Q: The target is a bacterial type II toxin-antitoxin system RelE/ParE family toxin.

Target sequence: MAIYKTRWFNRWAKDQKLNDSSLCNAVAEMAAGLYDADLGGGLFKKRIARSGKGKRAGFRTLVATNKGDSWFFVFGFPKNERSNIDQDEKEALKKLSSELLSLTAEALETAKLKDELIEVICNEEEKVSNS

Starting minibinder: EEEEEEEDEEEEEEAKRAYRKMMIEAFDLKDSKDPRSPRKAFKRIFSKFKELSKTSDDPLSKDDREFVKDTFSLLEVIYEHRQ

Predicted starting complex, target first:
Amino acid sequence: MAIYKTRWFNRWAKDQKLNDSSLCNAVAEMAAGLYDADLGGGLFKKRIARSGKGKRAGFRTLVATNKGDSWFFVFGFPKNERSNIDQDEKEALKKLSSELLSLTAEALETAKLKDELIEVICNEEEKVSNS
Amino acid sequence: EEEEEEEDEEEEEEAKRAYRKMMIEAFDLKDSKDPRSPRKAFKRIFSKFKELSKTSDDPLSKDDREFVKDTFSLLEVIYEHRQ
């Protein structure tokens, strides 16, 4: 299983304090069928709760996936700023999803080397310092 | 005074649609039989983006401009490996 953020999403998530562990949990939920909308073309809408606060202060994210080994976080916005994406945004994101899910191994490697796609690391072992 | 804020929000919303429309056009050129490569289409749209970003009163938010810029940068990598 490979999980990626686009460069834009990576920067936006940092600004919103949306960490990788929340993204990992969102992917696990989506793999289990827990997503908010299937927008077609491999693009899914998924809500992520903000740390310390419930769904009211959460995020809406758009994820391109084949629901298997490929997951790409491509867009997001805070729930309190907007309720949904418009039709033009949806169509653009669906086309981006198609491109991402069709990446060759060479294109994927180059995108990673150029920091156009940033890998989300899940299941990293904690240091032995937890109590 | 709030009417001026409403006009600014409406202008920002229209500018967001224009940038998103440019993104859609870039993706559609990949699907067309146009002999001009996606790279040429990307350069044309990127040039228009650069013109919009030169205005001191650009209605697009920084976040929307960065989204378009970063998405086109990603598309350039993708299309490089399809040629």

A: Every structure and binding outcome here is a computed prediction, not a measurement.

Q: Are leucine in place of the binder's Lys30, lysine in place of Arg44 and lysine in place of Ser73 harmful or helpful to the complex?

A: Neither; the prediction is roughly neutral. On helix 2, Leu30 touches the target's Glu99 but gives up the salt bridge. On helix 4, Lys73 turns a hydrogen bond to the target's Glu116 into a salt bridge, though near the like-charged Arg7. These changes may cancel. Position 44 makes no lasting contact.

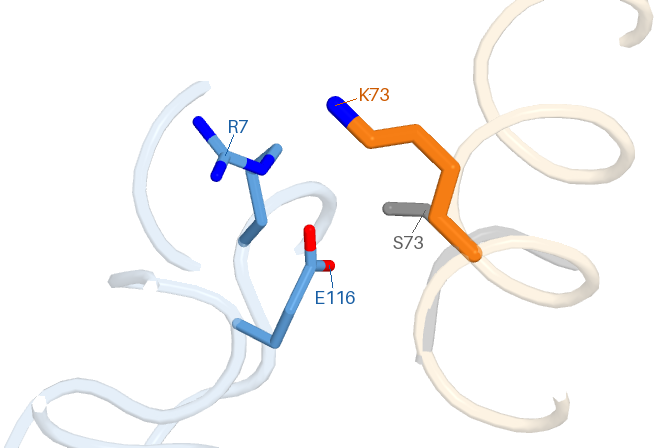
Lysine in place of Ser73 beside target Arg7 and Glu116, with the old side chain gray, the new orange and target residues blue. Here and below, any dashes link polar atoms that lie close in one sampled model; the text follows the consensus of the predictions, so the two can differ.

Q: Do serine in place of Asp63, tyrosine in place of Phe67 and lysine in place of Arg82 do anything to binding?

A: Not really, as modelled. On helix 4, Ser63 gains a backbone hydrogen bond with the target's Trp8, while Tyr67 stays against Trp8 and Phe75 but leaves Leu93. In the terminal loop, Lys82 preserves the salt bridge to the target's Glu99.

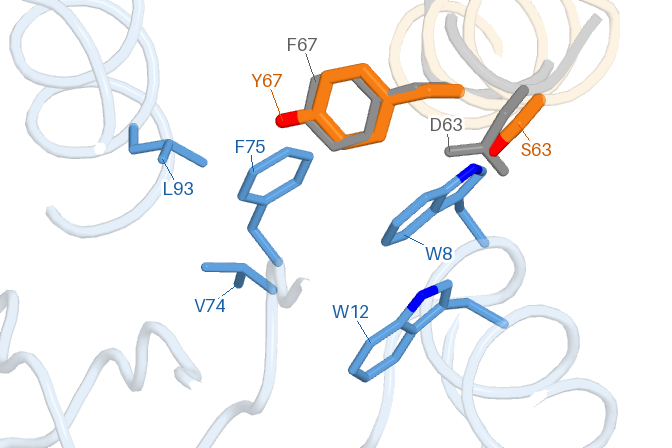
Tyrosine in place of Phe67 and serine in place of Asp63, with target Trp8, Phe75 and Leu93.

Q: Is binding enhanced by methionine in place of Phe27, leucine in place of Lys30 and lysine in place of Ser73?

A: No, predicted binding is essentially unaltered. Met27, on helix 2, covers the target's Ala92, Lys95 and Leu96 as the ring did, suggesting that this helical patch accepts different hydrophobic shapes. Leu30 again forfeits its salt bridge, and Lys73 only grazes the target's Glu116.

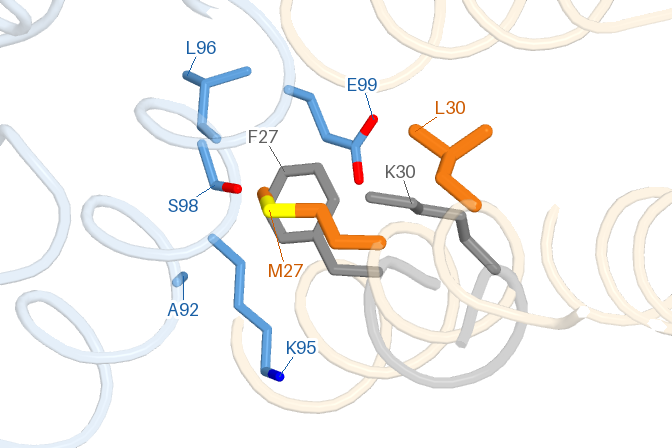
Methionine in place of Phe27 and leucine in place of Lys30, with target Ala92, Lys95, Leu96 and Glu99.

Q: Do tryptophan in place of Phe27, tyrosine in place of Phe67 and lysine in place of Glu80 harm or help?

A: Neither, in the prediction. The larger Trp27 fits the same patch, and Tyr67 again loses the target's Leu93. On helix 4, Lys80 replaces a salt bridge to the target's Lys114 with like charges side by side, so that bridge seems dispensable here.

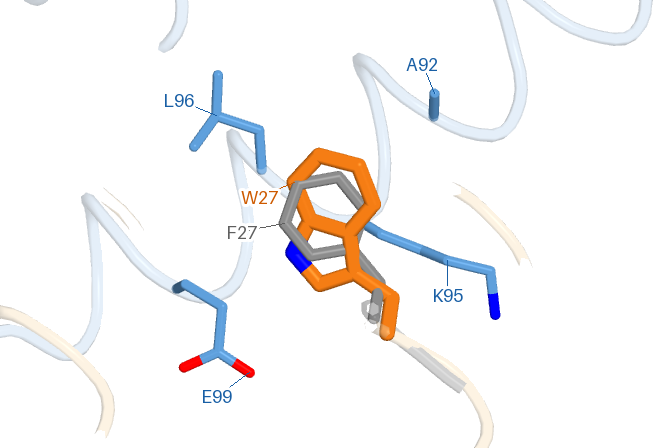
Tryptophan in place of Phe27, with target Ala92, Lys95, Leu96 and Glu99.

Q: Does binding change with phenylalanine in place of Arg20, threonine in place of Ile24 and alanine in place of Val77?

A: Not really, it is predicted to be neutral. On helix 2, Phe20 lies against the target's Asp88, Glu89 and Ala92, and Thr24 meets Lys95. The binder's Lys16 takes over the salt bridge to the target's Glu89. These gains may offset Ala77's looser fit, on helix 4, against the target's Thr110 and Ala111.

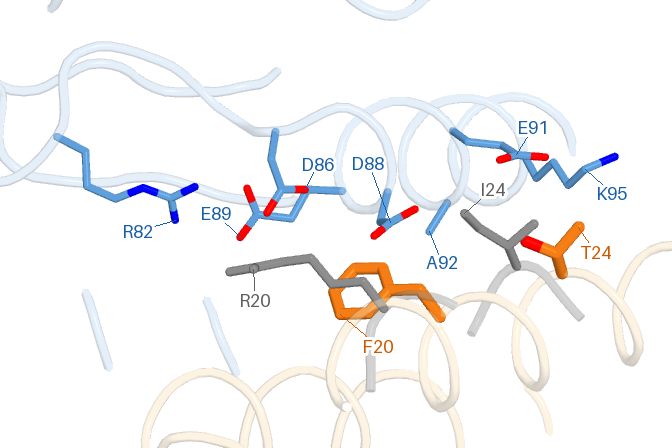
Phenylalanine in place of Arg20 and threonine in place of Ile24, with target Asp88, Glu89, Ala92 and Lys95.

Q: Is binding enhanced by tyrosine in place of Phe67, glutamate in place of Asp70 and asparagine in place of Val77?

A: No, predicted binding is diminished, and the binder cannot be placed reliably. Asp70 had nestled against the target's Arg7 and Trp8 and paired with Arg11. Since Tyr67 is tolerated elsewhere, the longer Glu70 or the polar Asn77 is the likelier problem.

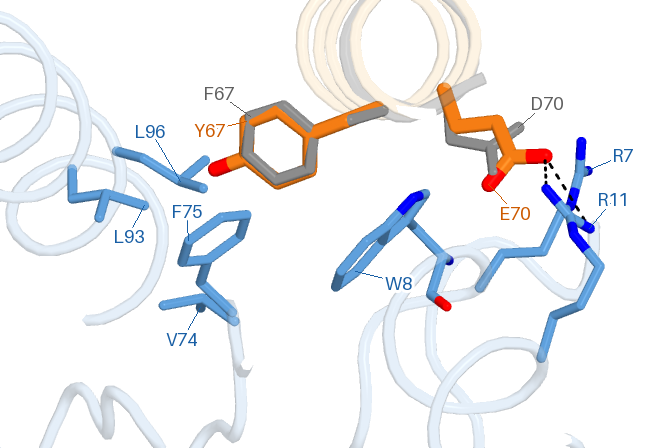
Glutamate in place of Asp70 and tyrosine in place of Phe67, with target Arg7, Trp8, Arg11 and Phe75.

Q: Are serine in place of Asp63, alanine in place of Glu66 and lysine in place of Arg82 harmful or helpful?

A: Neither; the computed effect is roughly neutral. Ala66, on helix 4, gives up a salt bridge to the target's Arg11, perhaps cheaply because the binder's Asp70 also pairs with it. Ser63 bonds with the target's Trp8 again, and Lys82 holds Glu99.

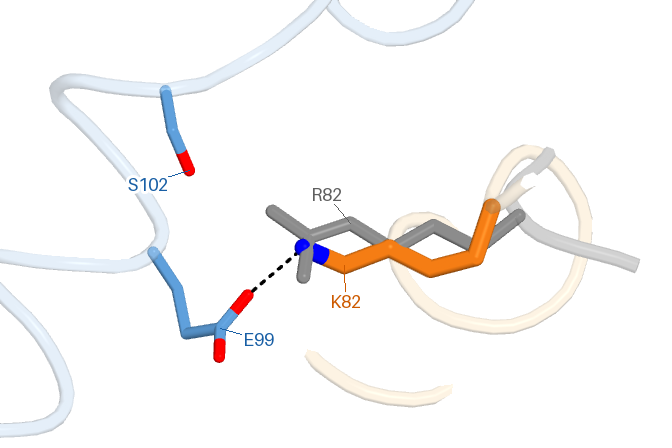
Lysine in place of Arg82, with target Glu99 and Ser102.

Q: Do leucine in place of Arg20, aspartate in place of Glu66 and glutamine in place of Arg82 affect binding at all?

A: Not really, in the model, although each loses its salt bridge: to the target's Glu89, Arg11 and Glu99, respectively. Leu20 rests on the target's Asp88 and Glu89, and the binder's Lys16 again pairs with Glu89. The original bridges look replaceable.

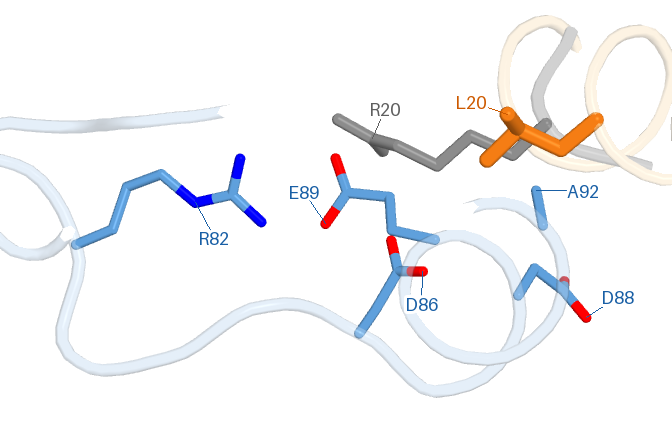
Leucine in place of Arg20, with target Asp88, Glu89 and Ala92.

Q: Is binding enhanced by aspartate in place of Leu74, leucine in place of Ile78 and tryptophan in place of Tyr79?

A: No, predicted binding is greatly diminished, with no trustworthy arrangement of the complex. All sit on helix 4, where Leu74 had lightly touched the target's Leu96, Leu100 and Leu117, and Ile78 had met Leu103. Burying a charge among leucines is a plausible cause, though not an isolated one.

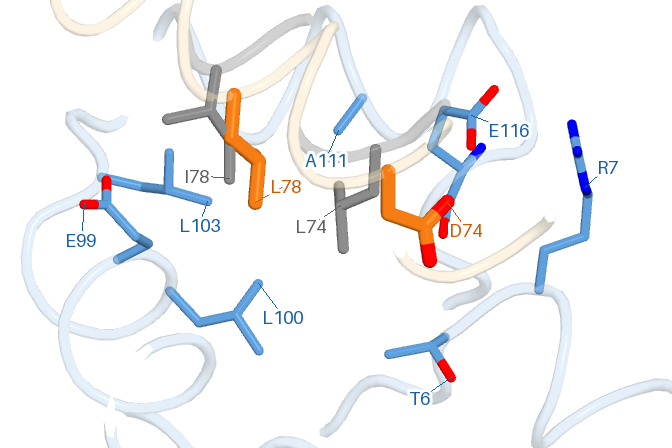
Aspartate in place of Leu74 and leucine in place of Ile78, with target Thr6, Leu100, Leu103 and Ala111.

Q: Do arginine in place of Lys30, arginine in place of Glu66 and methionine in place of Ile78 harm or help?

A: Neither, as predicted. Arg30 keeps the bridge to the target's Glu99, and Met78 extends beyond Leu103 to Glu99 and Leu100. That extra packing may be offset by Arg66 crowding the target's positive Arg11, which loses its bridge to the binder's Asp70.

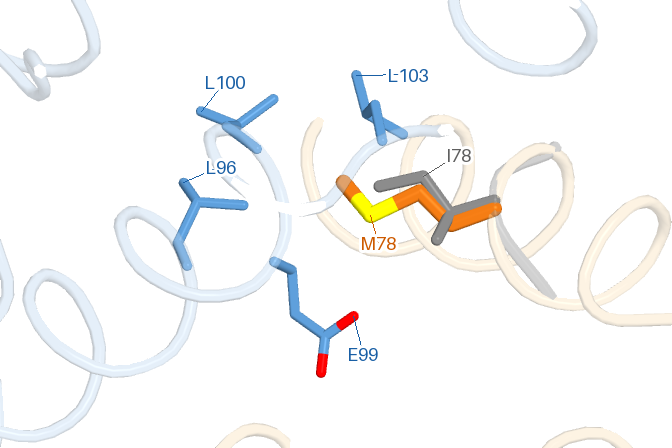
Methionine in place of Ile78, with target Glu99, Leu100 and Leu103.

Q: Does binding change with leucine in place of Lys30, alanine in place of Pro38 and lysine in place of Ser73?

A: Yes, it is predicted to strengthen, and this mutant becomes the running best, replacing the starting design. Leu30 lies against the target's Lys95 and Glu99, and Lys73 forms a salt bridge with Glu116. That pair appeared in neutral mutants, so Ala38 may matter. It makes no stable target contact, but alanine could suit helix 3 better than proline.

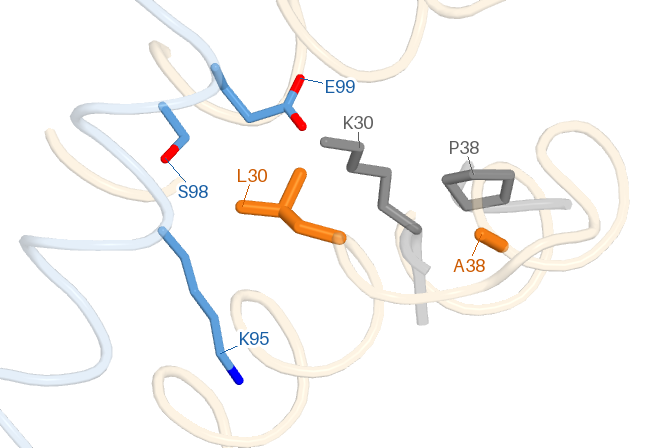
Leucine in place of Lys30 and alanine in place of Pro38, with target Lys95, Ser98 and Glu99.

Q: On that running best, is binding enhanced by tyrosine in place of Asp31, glutamate in place of Asp70 and tryptophan in place of Val77?

A: No, predicted binding falls sharply, and the binder shifts. Tyr31, on helix 2, trades a salt bridge with the target's Lys95 for a hydrogen bond to Glu99. Glu70 pairs with the target's Arg7 instead of Arg11. Trp77 reaches more of the target, adding Ala107 and Glu116, but its bulk may displace the helix.

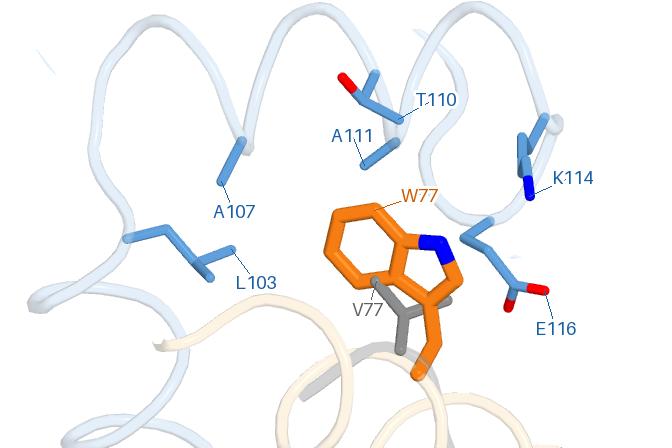
Tryptophan in place of Val77, with target Ala107, Thr110, Ala111 and Glu116.

Q: Are valine in place of Ile24, asparagine in place of Asp28 and glutamate in place of Arg82 harmful or helpful?

A: Harmful, in the prediction. The shorter Val24 draws back from the target's Asp88, and uncharged Asn28 loses helix 2's bridge from that position to Lys95. Glu82 puts negative charge beside the target's Glu99, a repulsion that the tolerated lysine and glutamine avoid. Any could contribute.

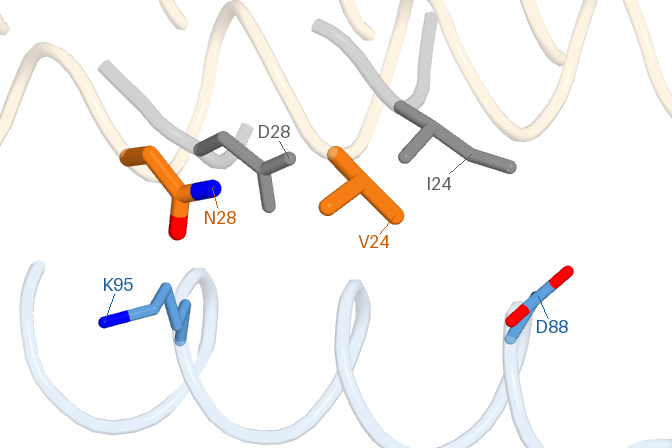
Valine in place of Ile24 and asparagine in place of Asp28, with target Asp88 and Lys95.

Q: Do leucine in place of Phe67, isoleucine in place of Asp70 and methionine in place of Ile78 do anything to binding?

A: Yes, they greatly weaken predicted binding, leaving the binder's position uncertain. Leu67 removes the ring facing the target's Trp8 and Phe75, and Ile70 cannot pair with Arg11. Met78 was tolerated earlier, which points toward the other substitutions.

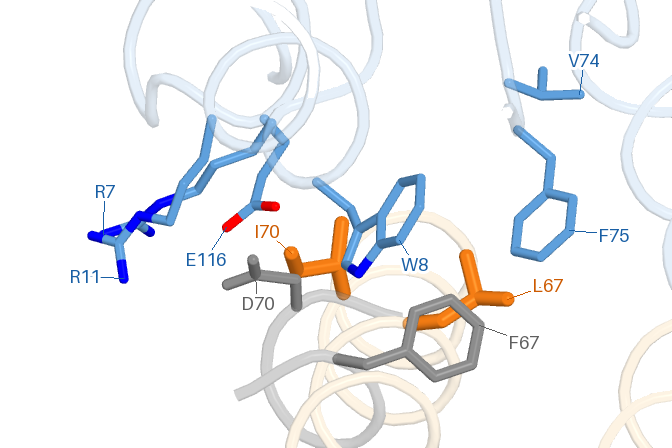
Isoleucine in place of Asp70 and leucine in place of Phe67, with target Arg7, Trp8, Arg11 and Phe75.

Q: Is binding enhanced by aspartate in place of Arg20, histidine in place of Phe67 and alanine in place of Val77?

A: No, the modelled loss is large. In the running best, Arg20 bridges to the target's Asp86 and Asp88; Asp20 instead sets like charge beside Asp86. His67 still meets the target's Trp8 and Phe75 but is more polar, and Ala77 leaves Thr110 and Ala111. Uncharged residues at 20 were tolerated, so repulsion may contribute.

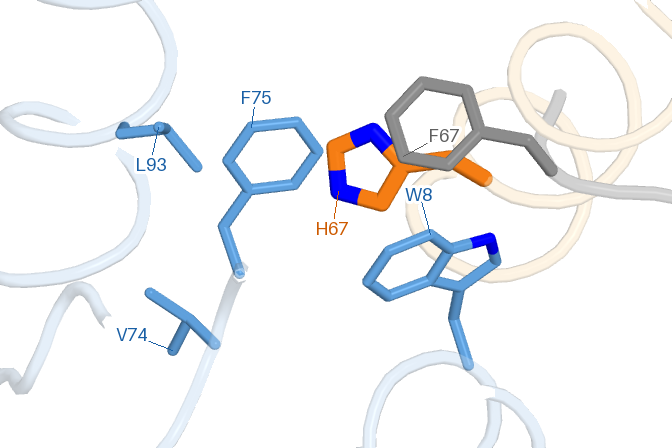
Histidine in place of Phe67, with target Trp8, Phe75 and Leu93.

Q: Do glutamine in place of Leu60, alanine in place of Glu66 and tyrosine in place of Phe67 harm or help?

A: They help greatly, as predicted, and this mutant becomes the running best. The contacts do not explain it: Gln60, in a loop, has no lasting target contact, Ala66 only brushes the target's Trp8 and Arg11, and Tyr67 keeps phenylalanine's partners. Ala66 and Tyr67 each appeared in neutral mutants, so no single substitution earns the credit.

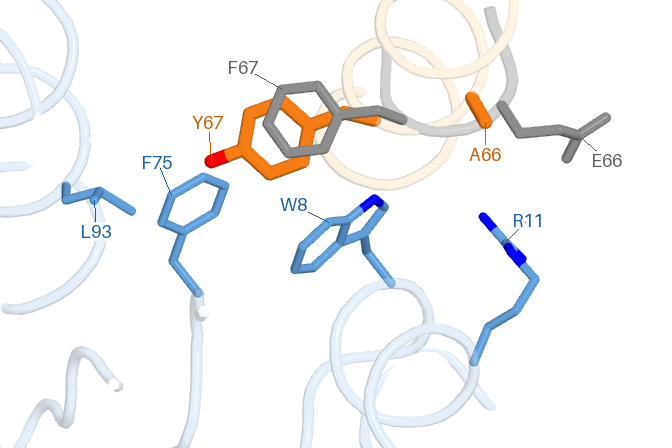
Tyrosine in place of Phe67 and alanine in place of Glu66, with target Trp8, Arg11 and Phe75.

Q: Does binding change with isoleucine in place of Lys16, leucine in place of Phe46 and serine in place of Asp63?

A: Yes, it weakens greatly in the prediction. Positions 16 and 46, on helices 2 and 3, make no stable target contact, and Ser63 only skims the target's Trp8. The effect looks indirect: the binder's Arg20 switches from the target's Asp88 to Glu89, Lys73 loses its bridge to Glu116, and Leu74 leaves Leu100.

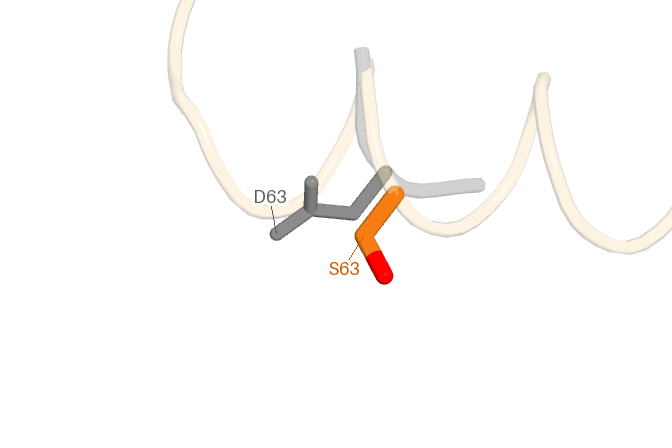
Serine in place of Asp63, with no target residue near enough to draw.

Q: Is binding enhanced by isoleucine in place of Lys16, serine in place of Asp63 and lysine in place of Arg82?

A: No, predicted binding is greatly diminished. Lys82 keeps the bridge to the target's Glu99, but the binder's Arg20 again moves from Asp88 to Glu89. Ile16 and Ser63 are shared with the previous mutant. Ser63 was tolerated in the starting design, making Ile16 the likelier suspect, though neither is isolated.

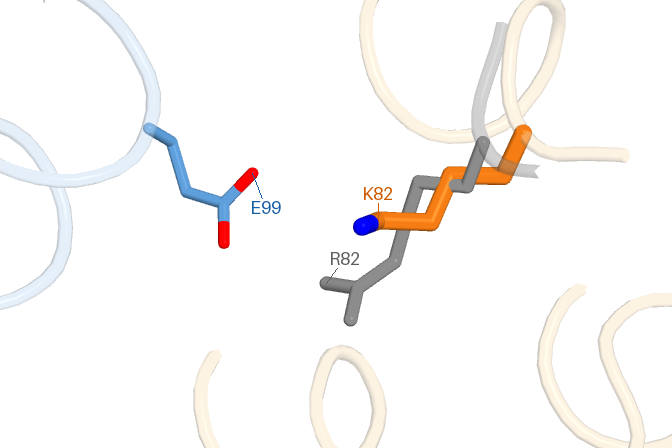
Lysine in place of Arg82, with target Glu99.

Q: Which design is best overall?

A: The one carrying Leu30, Ala38, Gln60, Ala66, Tyr67 and Lys73. It is predicted to bind far better than the start, with a confidently modelled interface.

Its sequence: EEEEEEEDEEEEEEAKRAYRKMMIEAFDLLDSKDPRSARKAFKRIFSKFKELSKTSDDPQSKDDRAYVKDTFKLLEVIYEHRQ

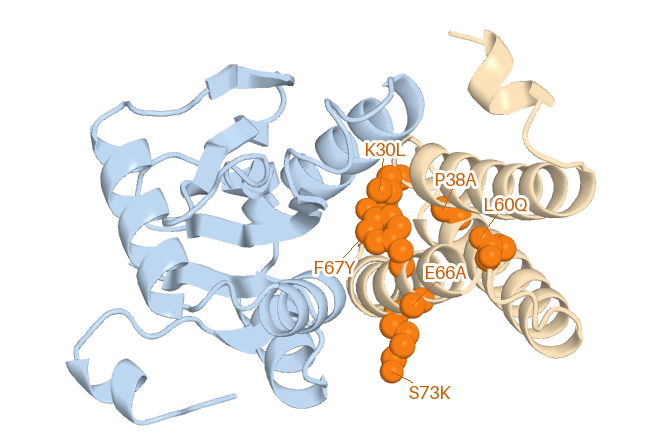
The final complex, target pale blue and binder pale orange, with side chains that differ from the start as orange spheres.

Q: What does this target want from a binder?

A: The predictions favor an interface carried by helices 2 and 4. On helix 4, they favor phenylalanine or tyrosine at 67 against the target's Trp8 and Phe75, aspartate at 70 for Arg11, leucine at 74 among the target's leucines, and a compact side chain such as valine at 77. The binder's Lys73 pairs with the target's Glu116, and His81 hydrogen-bonds to Thr110.

On helix 2, they favor a sizeable hydrophobic residue at 27 over the target's Ala92, Lys95 and Leu96, leucine at 30, and aspartates at 28 and 31 for Lys95. The binder's Lys16 appears worth keeping.

They disfavor negative charge at binder positions 20, 74 and 82, replacing Asp70, and bulk or polarity at 77. Each warning is an inference, because substitutions always came in groups.